A nanobody against a cyanobacterial DUF4332 domain-containing protein

The starting design was a 123-residue nanobody, modelled with all three CDR loops against a largely helical surface of a DUF4332 domain-containing protein from Cyanobacteriota. Every structure and outcome here is a computed prediction, and none was checked by experiment.

Target sequence: MRSLNPIQPMNASKSGSVRPLKPSNWPIAQLPGVSSQDQNLLETCGITTTRELLRRGKTSEQRQAIATELGIHLQYVNKWVAMAELASVPTVGCEYCGLLLHAGIASIAQLADLPIHRLHQQLLRVQVANLQRRDLCPSVDEVTRWIQQARTLVRG

Starting nanobody: QVKLEESGGGSVQAGGSLRLSCAASGHTFSNAIMGWFRQVPGKEREGVARISVRYDITWYADSVRDRFTISQDNAKNTVYLQMNSLKLEDTAIYYCTLGRGSLLGLEDDDDVWGQGTQVTVSS

Here is the predicted structure of the unmutated complex.
Amino acid sequence: MRSLNPIQPMNASKSGSVRPLKPSNWPIAQLPGVSSQDQNLLETCGITTTRELLRRGKTSEQRQAIATELGIHLQYVNKWVAMAELASVPTVGCEYCGLLLHAGIASIAQLADLPIHRLHQQLLRVQVANLQRRDLCPSVDEVTRWIQQARTLVRG
Amino acid sequence: QVKLEESGGGSVQAGGSLRLSCAASGHTFSNAIMGWFRQVPGKEREGVARISVRYDITWYADSVRDRFTISQDNAKNTVYLQMNSLKLEDTAIYYCTLGRGSLLGLEDDDDVWGQGTQVTVSS
Repeated sequence: MRSLNPIQPMNASKSGSVRPLKPSNWPIAQLPGVSSQDQNLLETCGITTTRELLRRGKTSEQRQAIATELGIHLQYVNKWVAMAELASVPTVGCEYCGLLLHAGIASIAQLADLPIHRLHQQLLRVQVANLQRRDLCPSVDEVTRWIQQARTLVRG
Repeated sequence: QVKLEESGGGSVQAGGSLRLSCAASGHTFSNAIMGWFRQVPGKEREGVARISVRYDITWYADSVRDRFTISQDNAKNTVYLQMNSLKLEDTAIYYCTLGRGSLLGLEDDDDVWGQGTQVTVSS
């Protein structure tokens, strides 16, 4: 969960040139809490990336259809889609989307509207209370970048 | 302007059930967080249950987990709180809220609040 050298998304720029911020796309296997069995089931539906998951799970009816086809509880599909949306913020990625969901953040628009210090305080509480890893709490600078990128993506 | 219309409050004996409803009208958001806070007179307000409208992600206070269920009807812009196995300590004024703050039960200054409905649980 450190801010340095995150795993690169599938759509990362190779040239290193300055480019407009774009949502990141990740292999579904990198989402936290998606088991090998869940990954295989999603692949049978043609879902191998977070972008595909977002497209196929946009509405509650669509998420119910996935859950029914896979024989799993709807709540898992809802959480996977929420994480996929959060992970589309490049500095959040698959590294932090699960932490954000655990802290009560379920969409990019919600993330974009949060005060930086409030989110940081909530993350600290989660890391201390539930994960006992205060030393792994993202810094205020990291949280600032998440929120700034979320704001840019909501406008874009 | 967003308006919240609450209903379903009342009196019930301990162990009983009530169902609260909150209908949102006006300019609502597909990424809204809706839910309930409650307040016992003389005490601080506390979060009860919340739902993210976009992906139906829910949160519950530990004191109500497994007894209360929050749900929504997207077509009616309405959320429901099914309160089962009610206890004396559930007696409070219940306020519906709508906003874009955290799903967790923390107040946000920008939230829209209903007028509140009384829930009274008696022995």

Residues are numbered sequentially along each chain, without an antibody numbering scheme. In CDR2, R54 and D56 formed salt bridges with the target's E85 and R63, while Y55 and I57 packed around its A82. In CDR1, N31 and I33 rested on the target's A109 and Q110. CDR3 laid L103 and L104 against the target's G104 and L106 against its Q122, and paired R100 and D108 with the target's D113 and R118.

1. The first mutant, R54A in CDR2, made the modelled interaction much weaker. Arginine had packed against the target's E85 and formed a salt bridge with it, and with alanine the nanobody could no longer be placed reliably. Losing a long, charged anchor at this spot probably explains the drop.

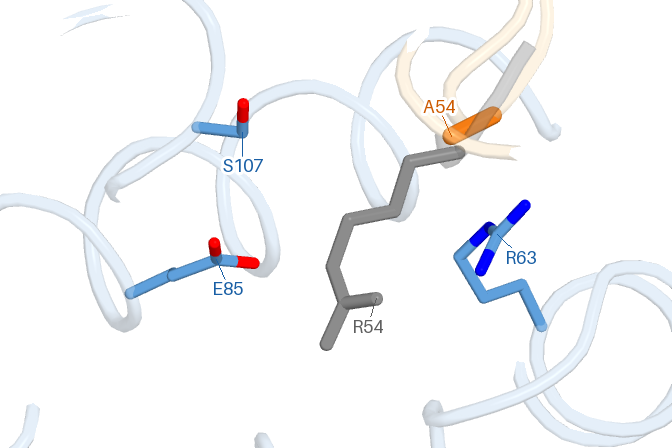
R54A near target R63, E85 and S107, with the old side chain gray, the new one orange and target residues blue. The close-ups each come from a single predicted structure, whose polar contacts are dashed; the discussion ignores those that don't recur across predictions.

2. L106Y, in CDR3, strengthened the modelled interaction. Leucine had touched only the target's Q122, whereas tyrosine reached R125 as well, and the binder's N31 gained a hydrogen bond to target D113. The larger side chain may have covered more of this helical surface. This mutant became the best design so far.

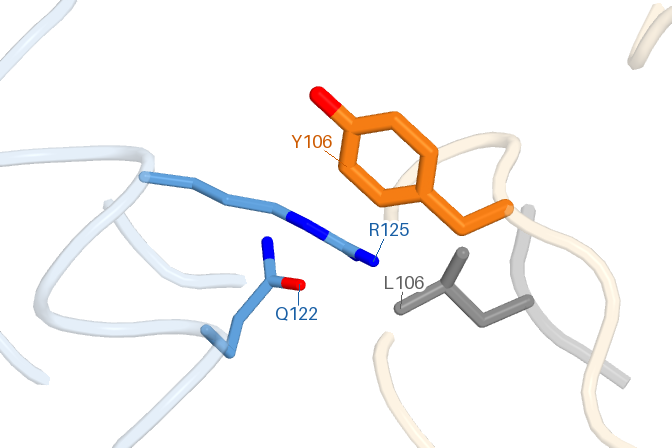
L106Y beside target Q122 and R125.

3. With S102K in CDR3, the modelled interaction stayed about the same. Serine had hydrogen-bonded to the backbone of target A103, while the lysine used its own backbone to bond to target Q110. The nanobody shifted, gaining contacts with the target's L101 and A106 but losing others, including the salt bridge from D56 to target R63. Gains and losses apparently cancelled, and serine stayed.

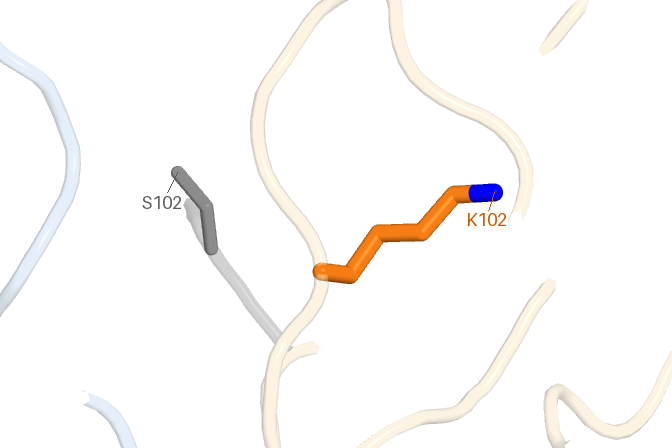
S102K, with the old binder laid onto the new pose and no target residue near enough to draw.

4. I57N, in CDR2, left the modelled interaction much weaker. Isoleucine had nestled among the target's N78, K79, A82 and A106, and the asparagine mutant had no dependable placement. Two alanines and the carbon stem of a lysine make a fairly nonpolar patch, which presumably suited a short amide poorly.

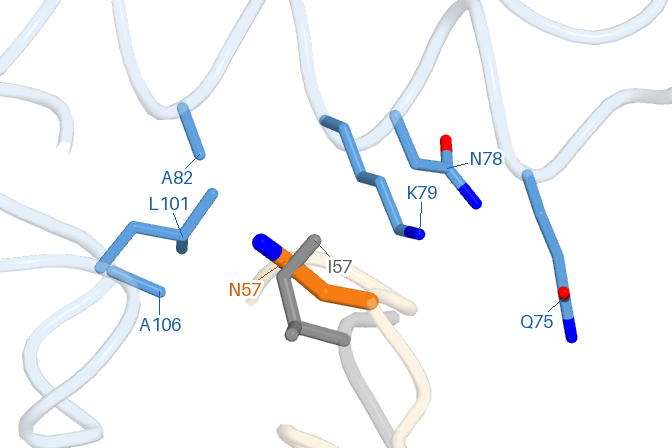
I57N among target N78, K79, A82 and A106.

5. The CDR1 mutation I33V made little difference to the modelled interaction. Isoleucine had packed on the target's Q110, which valine, one carbon smaller, only grazed. The binder's N31 meanwhile picked up a hydrogen bond to the backbone of target A109. Close packing at position 33 seemed dispensable, but the mutation offered no gain and was not kept.

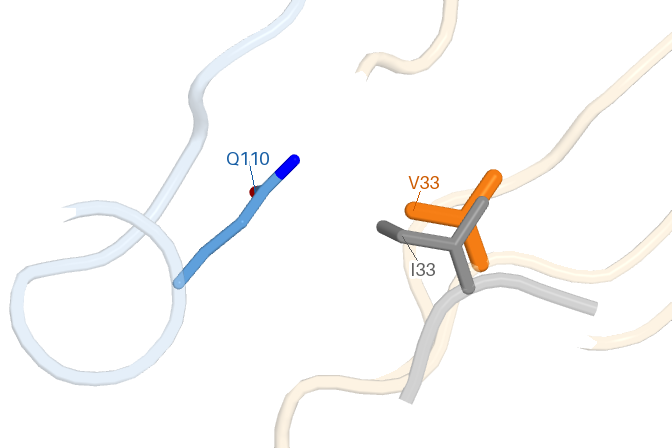
I33V next to target Q110.

6. For Y55M in CDR2, the modelled interaction was essentially unchanged. Tyrosine had packed on the target's R63, V81, A82 and E85 and hydrogen-bonded to E85. Methionine kept V81 and A82 and added target A106, while the binder's I57 lost touch with both alanines. A flexible nonpolar chain appeared to be an adequate substitute in this setting, though tyrosine was retained.

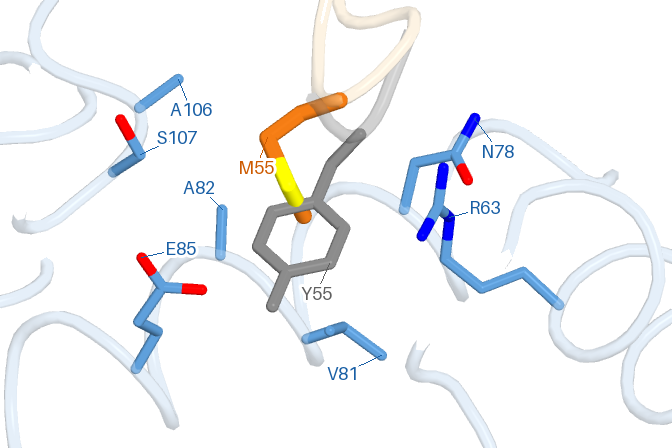
Y55M among target R63, V81, A82, E85 and A106.

7. D56E, in CDR2, made the modelled interaction much stronger. Aspartate had formed a salt bridge with the target's R63, and glutamate kept it while adding a hydrogen bond to target S60. The extra methylene probably let the same negative charge reach both helical residues. Although the binder's N31 lost its bond to target D113, this became the best design so far, carrying L106Y and D56E.

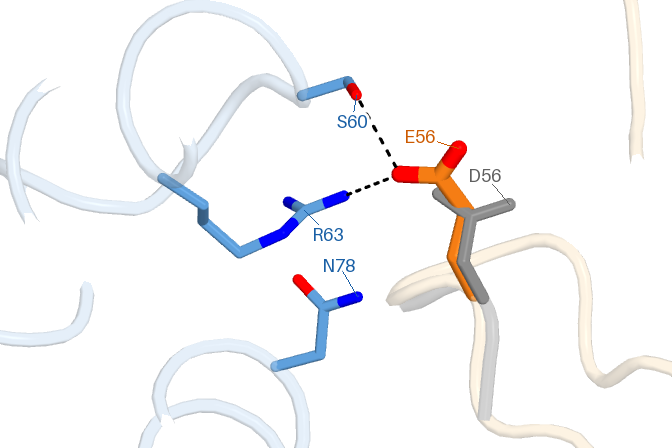
D56E with target S60, R63 and N78.

8. Under I57Q, the modelled interaction weakened sharply. Glutamine retained isoleucine's contacts with the target's K79, A82 and A106, reached its L101 and hydrogen-bonded to the backbone of its N78. However, the binder's Y55 lost a backbone hydrogen bond to N78, and R100 stopped packing on target D113. As with asparagine, the likely problem was a polar amide in a nonpolar patch, which the new hydrogen bond did not offset.

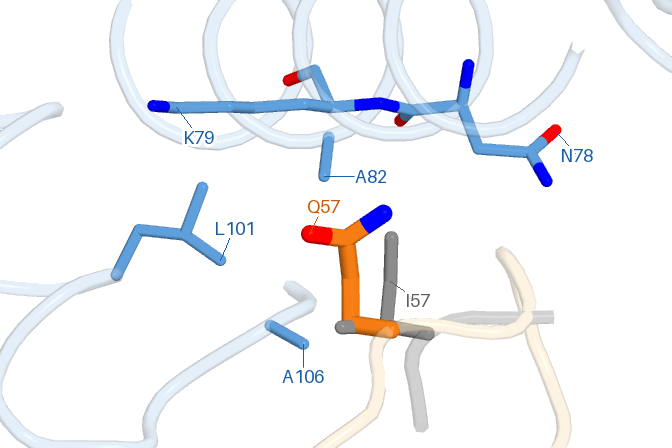
Q57 replacing isoleucine among target N78, K79, A82, L101 and A106.

9. Y55M, now made alongside E56, weakened the modelled interaction. Methionine again settled on the target's V81, A82 and A106, giving up tyrosine's hydrogen bonds to E85 and N78. The binder's R54 also stopped packing on E85, and I57 again lost both alanines. The bond to N78 had been absent before the earlier Y55M mutant, so tyrosine may have had more to lose this time.

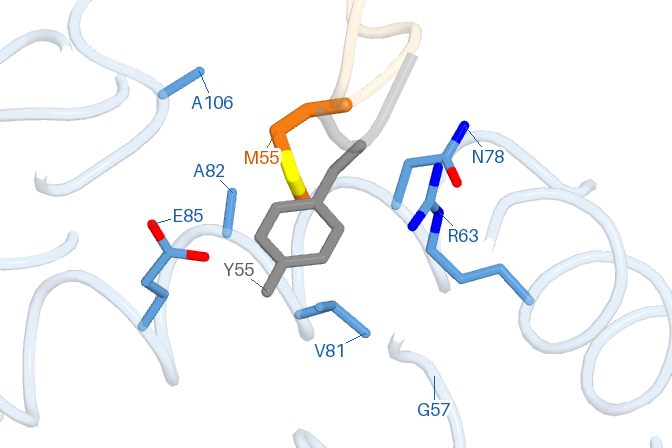
Y55M near target R63, N78, V81, A82 and E85.

10. The modelled interaction grew stronger with G101R in CDR3. Glycine had scarcely met the target's Q110 and L114. Arginine packed along the target's D113, L114 and P115, formed a salt bridge with D113 and hydrogen-bonded to its backbone, and used its own backbone to bond to Q110. Filling this space evidently outweighed the nearby positive charge of target R118, along with the loss of R100's packing on D113 and a backbone bond from L103 to target G104. G101R joined L106Y and D56E in the best design so far.

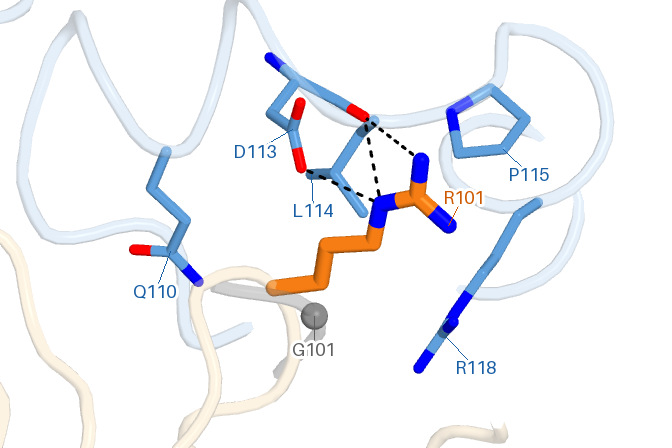
G101R with target Q110, D113, L114, P115 and R118.

11. When Y55M was made with R101 also in place, the modelled interaction became much weaker. Methionine made the same contacts as before and again lacked tyrosine's bonds to the target's N78 and E85. R54 lost its packing on E85, and over in CDR3, R101 lost its salt bridge with target D113. Tyrosine may have helped hold the nanobody where both loops could engage. The same mutation had now gone from neutral to very costly as the design around it changed.

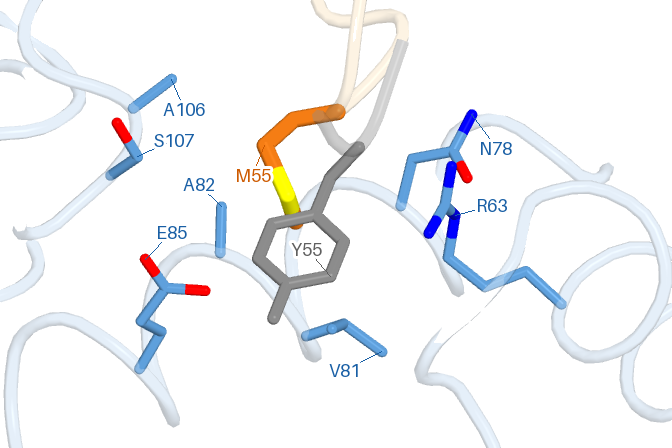
Y55M beside target N78, V81, A82, E85 and A106.

12. L103S, in CDR3, greatly weakened the modelled interaction. Serine still touched the target's G104, as leucine had, but the binder's L104 lost its packing on target A103, and the backbone bond to target Q110 passed from R101 to S102. These small changes did not fully explain so large a drop. Leucine may have shielded the exposed backbone at the target's glycine and steadied CDR3.

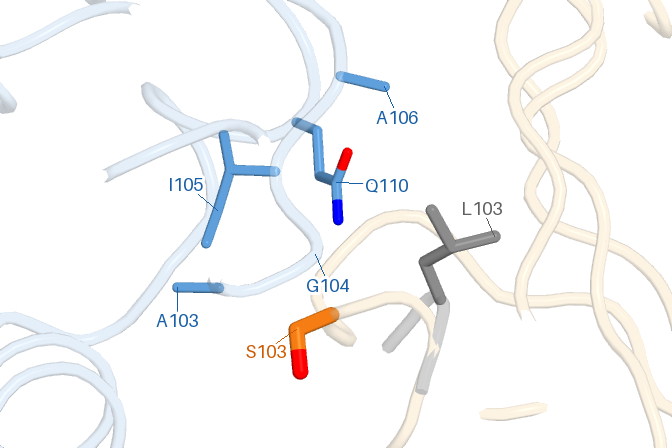
L103S near target A103, G104, I105 and Q110.

13. Y106I left the modelled interaction about where it was. By this stage tyrosine only brushed the target's R125, and isoleucine did likewise. Whatever had favored tyrosine over leucine earlier, an aromatic ring no longer seemed necessary here. Y106 remained in place.

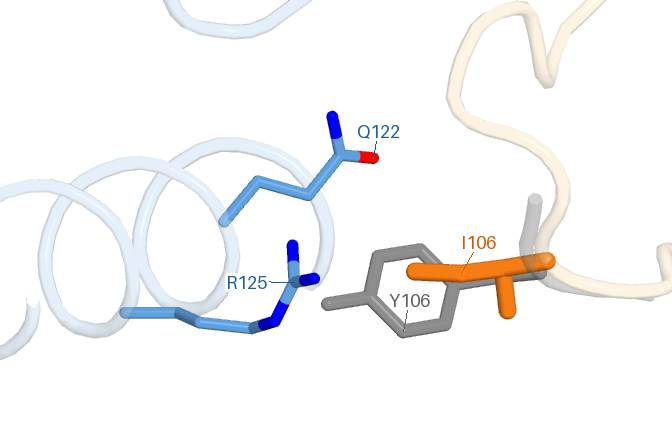
Y106I beside target Q122 and R125.

14. A weaker modelled interaction followed R100V in CDR3. Arginine had formed a salt bridge with the target's D113, which the short, uncharged valine hardly reached. The loop's other contacts were reshuffled, with L103 gaining the target's I105 and Q122 and L104 losing its A103. The result suggested that D113 was better served by two arginines than by R101 alone.

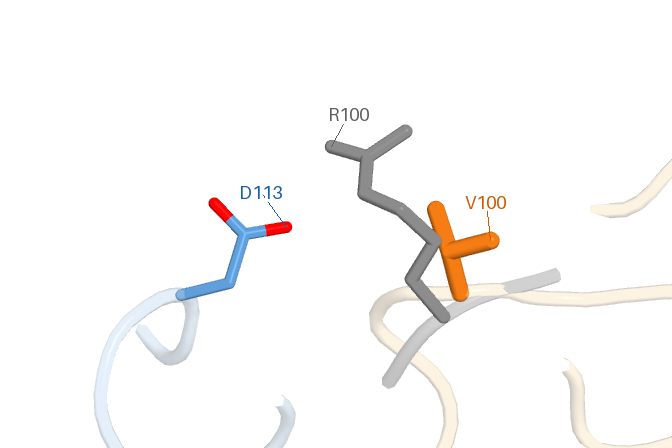
R100V facing target D113.

15. N31W, in CDR1, had no clear effect on the modelled interaction. Asparagine had rested on the target's A109, and tryptophan spread onto Q110 and D113 too. CDR3 gained hydrogen bonds, but I33 lost its packing on target Q110 and R54 its packing on target E85. The large ring seemed to trade one set of contacts for another, and it was not adopted.

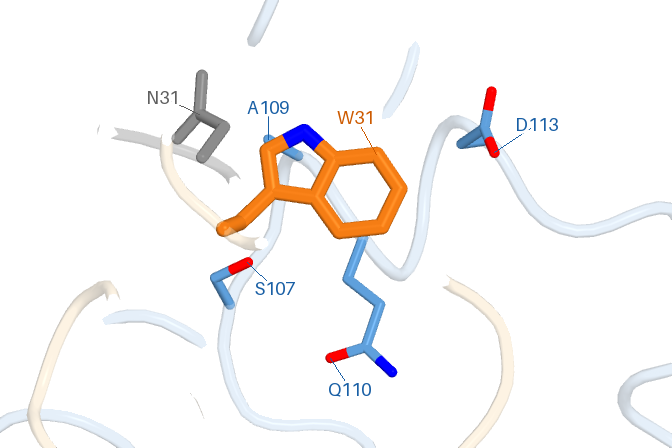
N31W over target A109, Q110 and D113.

16. With Y55E, the modelled interaction got weaker. Glutamate left tyrosine's place on the target's R63, V81 and A82, lay against A106 and S107 instead, and brought a negative charge close to target E85. The binder's R54 lost its packing on E85 as well. Repulsion probably contributed, though the methionine mutants suggested that losing tyrosine's ring and hydrogen bonds was already costly at this stage.

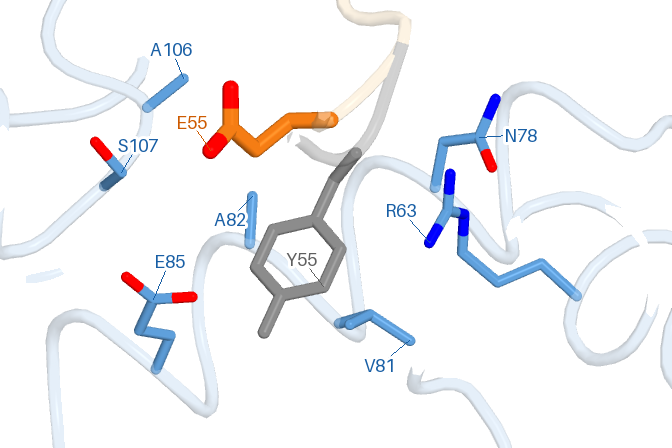
Y55E near target V81, A82, E85, A106 and S107.

17. The charge reversal R54E left the modelled interaction roughly unchanged. Where arginine had paired with the target's E85, glutamate paired with its R63, and the nanobody shifted. E56 lost its bonds to target S60 and R63, while Y55 moved off E85 to pack on target N78 and A106, and W59 bonded to the backbone of target L101. Unlike alanine, glutamate could find an alternative charged partner, which may explain why it was tolerated. R54 was kept.

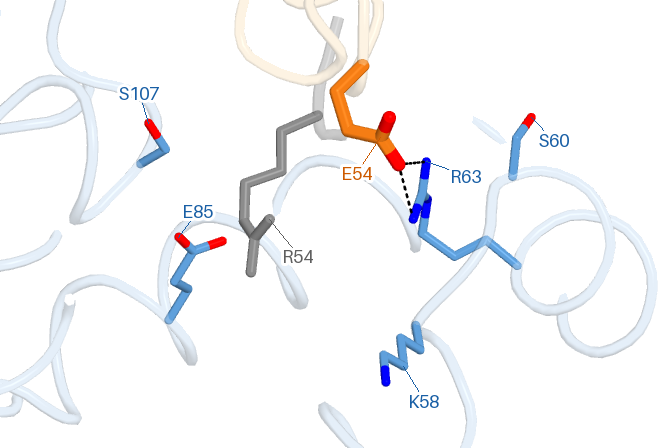
R54E with target S60, R63 and E85.

18. I57L weakened the modelled interaction. Leucine kept isoleucine's packing on the target's N78, K79 and A82 but exchanged target A106 for L101, and the binder's L103 regained its backbone bond to target G104. The penalty was smaller than for either amide, suggesting that this patch favored nonpolar character and, beyond that, isoleucine's particular branching.

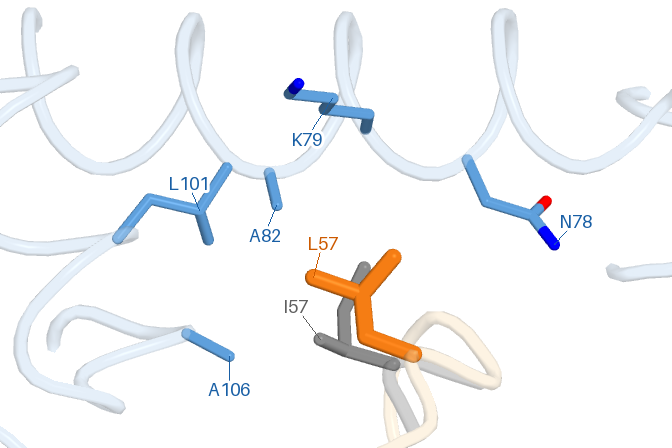
I57L among target N78, K79, A82, L101 and A106.

The best design overall was the tenth mutant, combining D56E, G101R and L106Y. Its modelled interaction was much stronger than that of the starting nanobody, and its interface was predicted with confidence.

Final nanobody: QVKLEESGGGSVQAGGSLRLSCAASGHTFSNAIMGWFRQVPGKEREGVARISVRYEITWYADSVRDRFTISQDNAKNTVYLQMNSLKLEDTAIYYCTLGRRSLLGYEDDDDVWGQGTQVTVSS

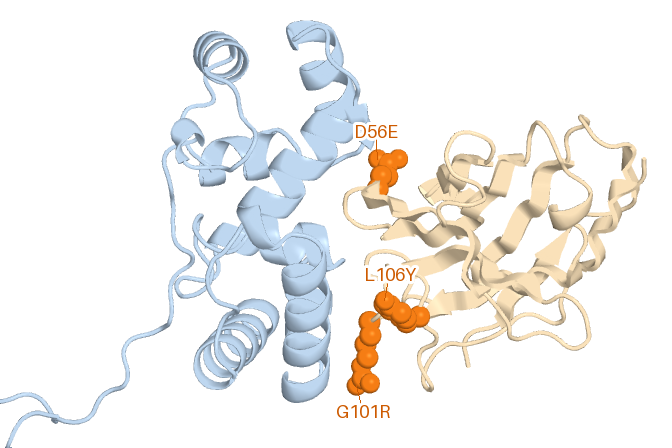
The whole final complex, with the target pale blue, the binder pale orange and the side chains changed from the start as orange spheres.

The predictions favored a binder anchored through both CDR2 and CDR3. In CDR2, that meant glutamate at 56 to reach the target's S60 and R63, isoleucine at 57 for the patch around target A82, and tyrosine at 55 to pack there while bonding to target E85. Position 54 did best with a charged side chain, either arginine facing target E85 or, in a shifted pose, glutamate facing R63. In CDR3, they favored arginines at 100 and 101 around target D113 and leucine at 103 against target G104. L104 and D108 also made contacts but were never varied, while positions 31, 33, 102 and 106 each tolerated a substitute. The changes to avoid, by these predictions, were amides or even leucine at 57, alanine at 54, serine at 103, valine at 100, and glutamate or methionine at 55, the last especially once the rest of the interface had improved.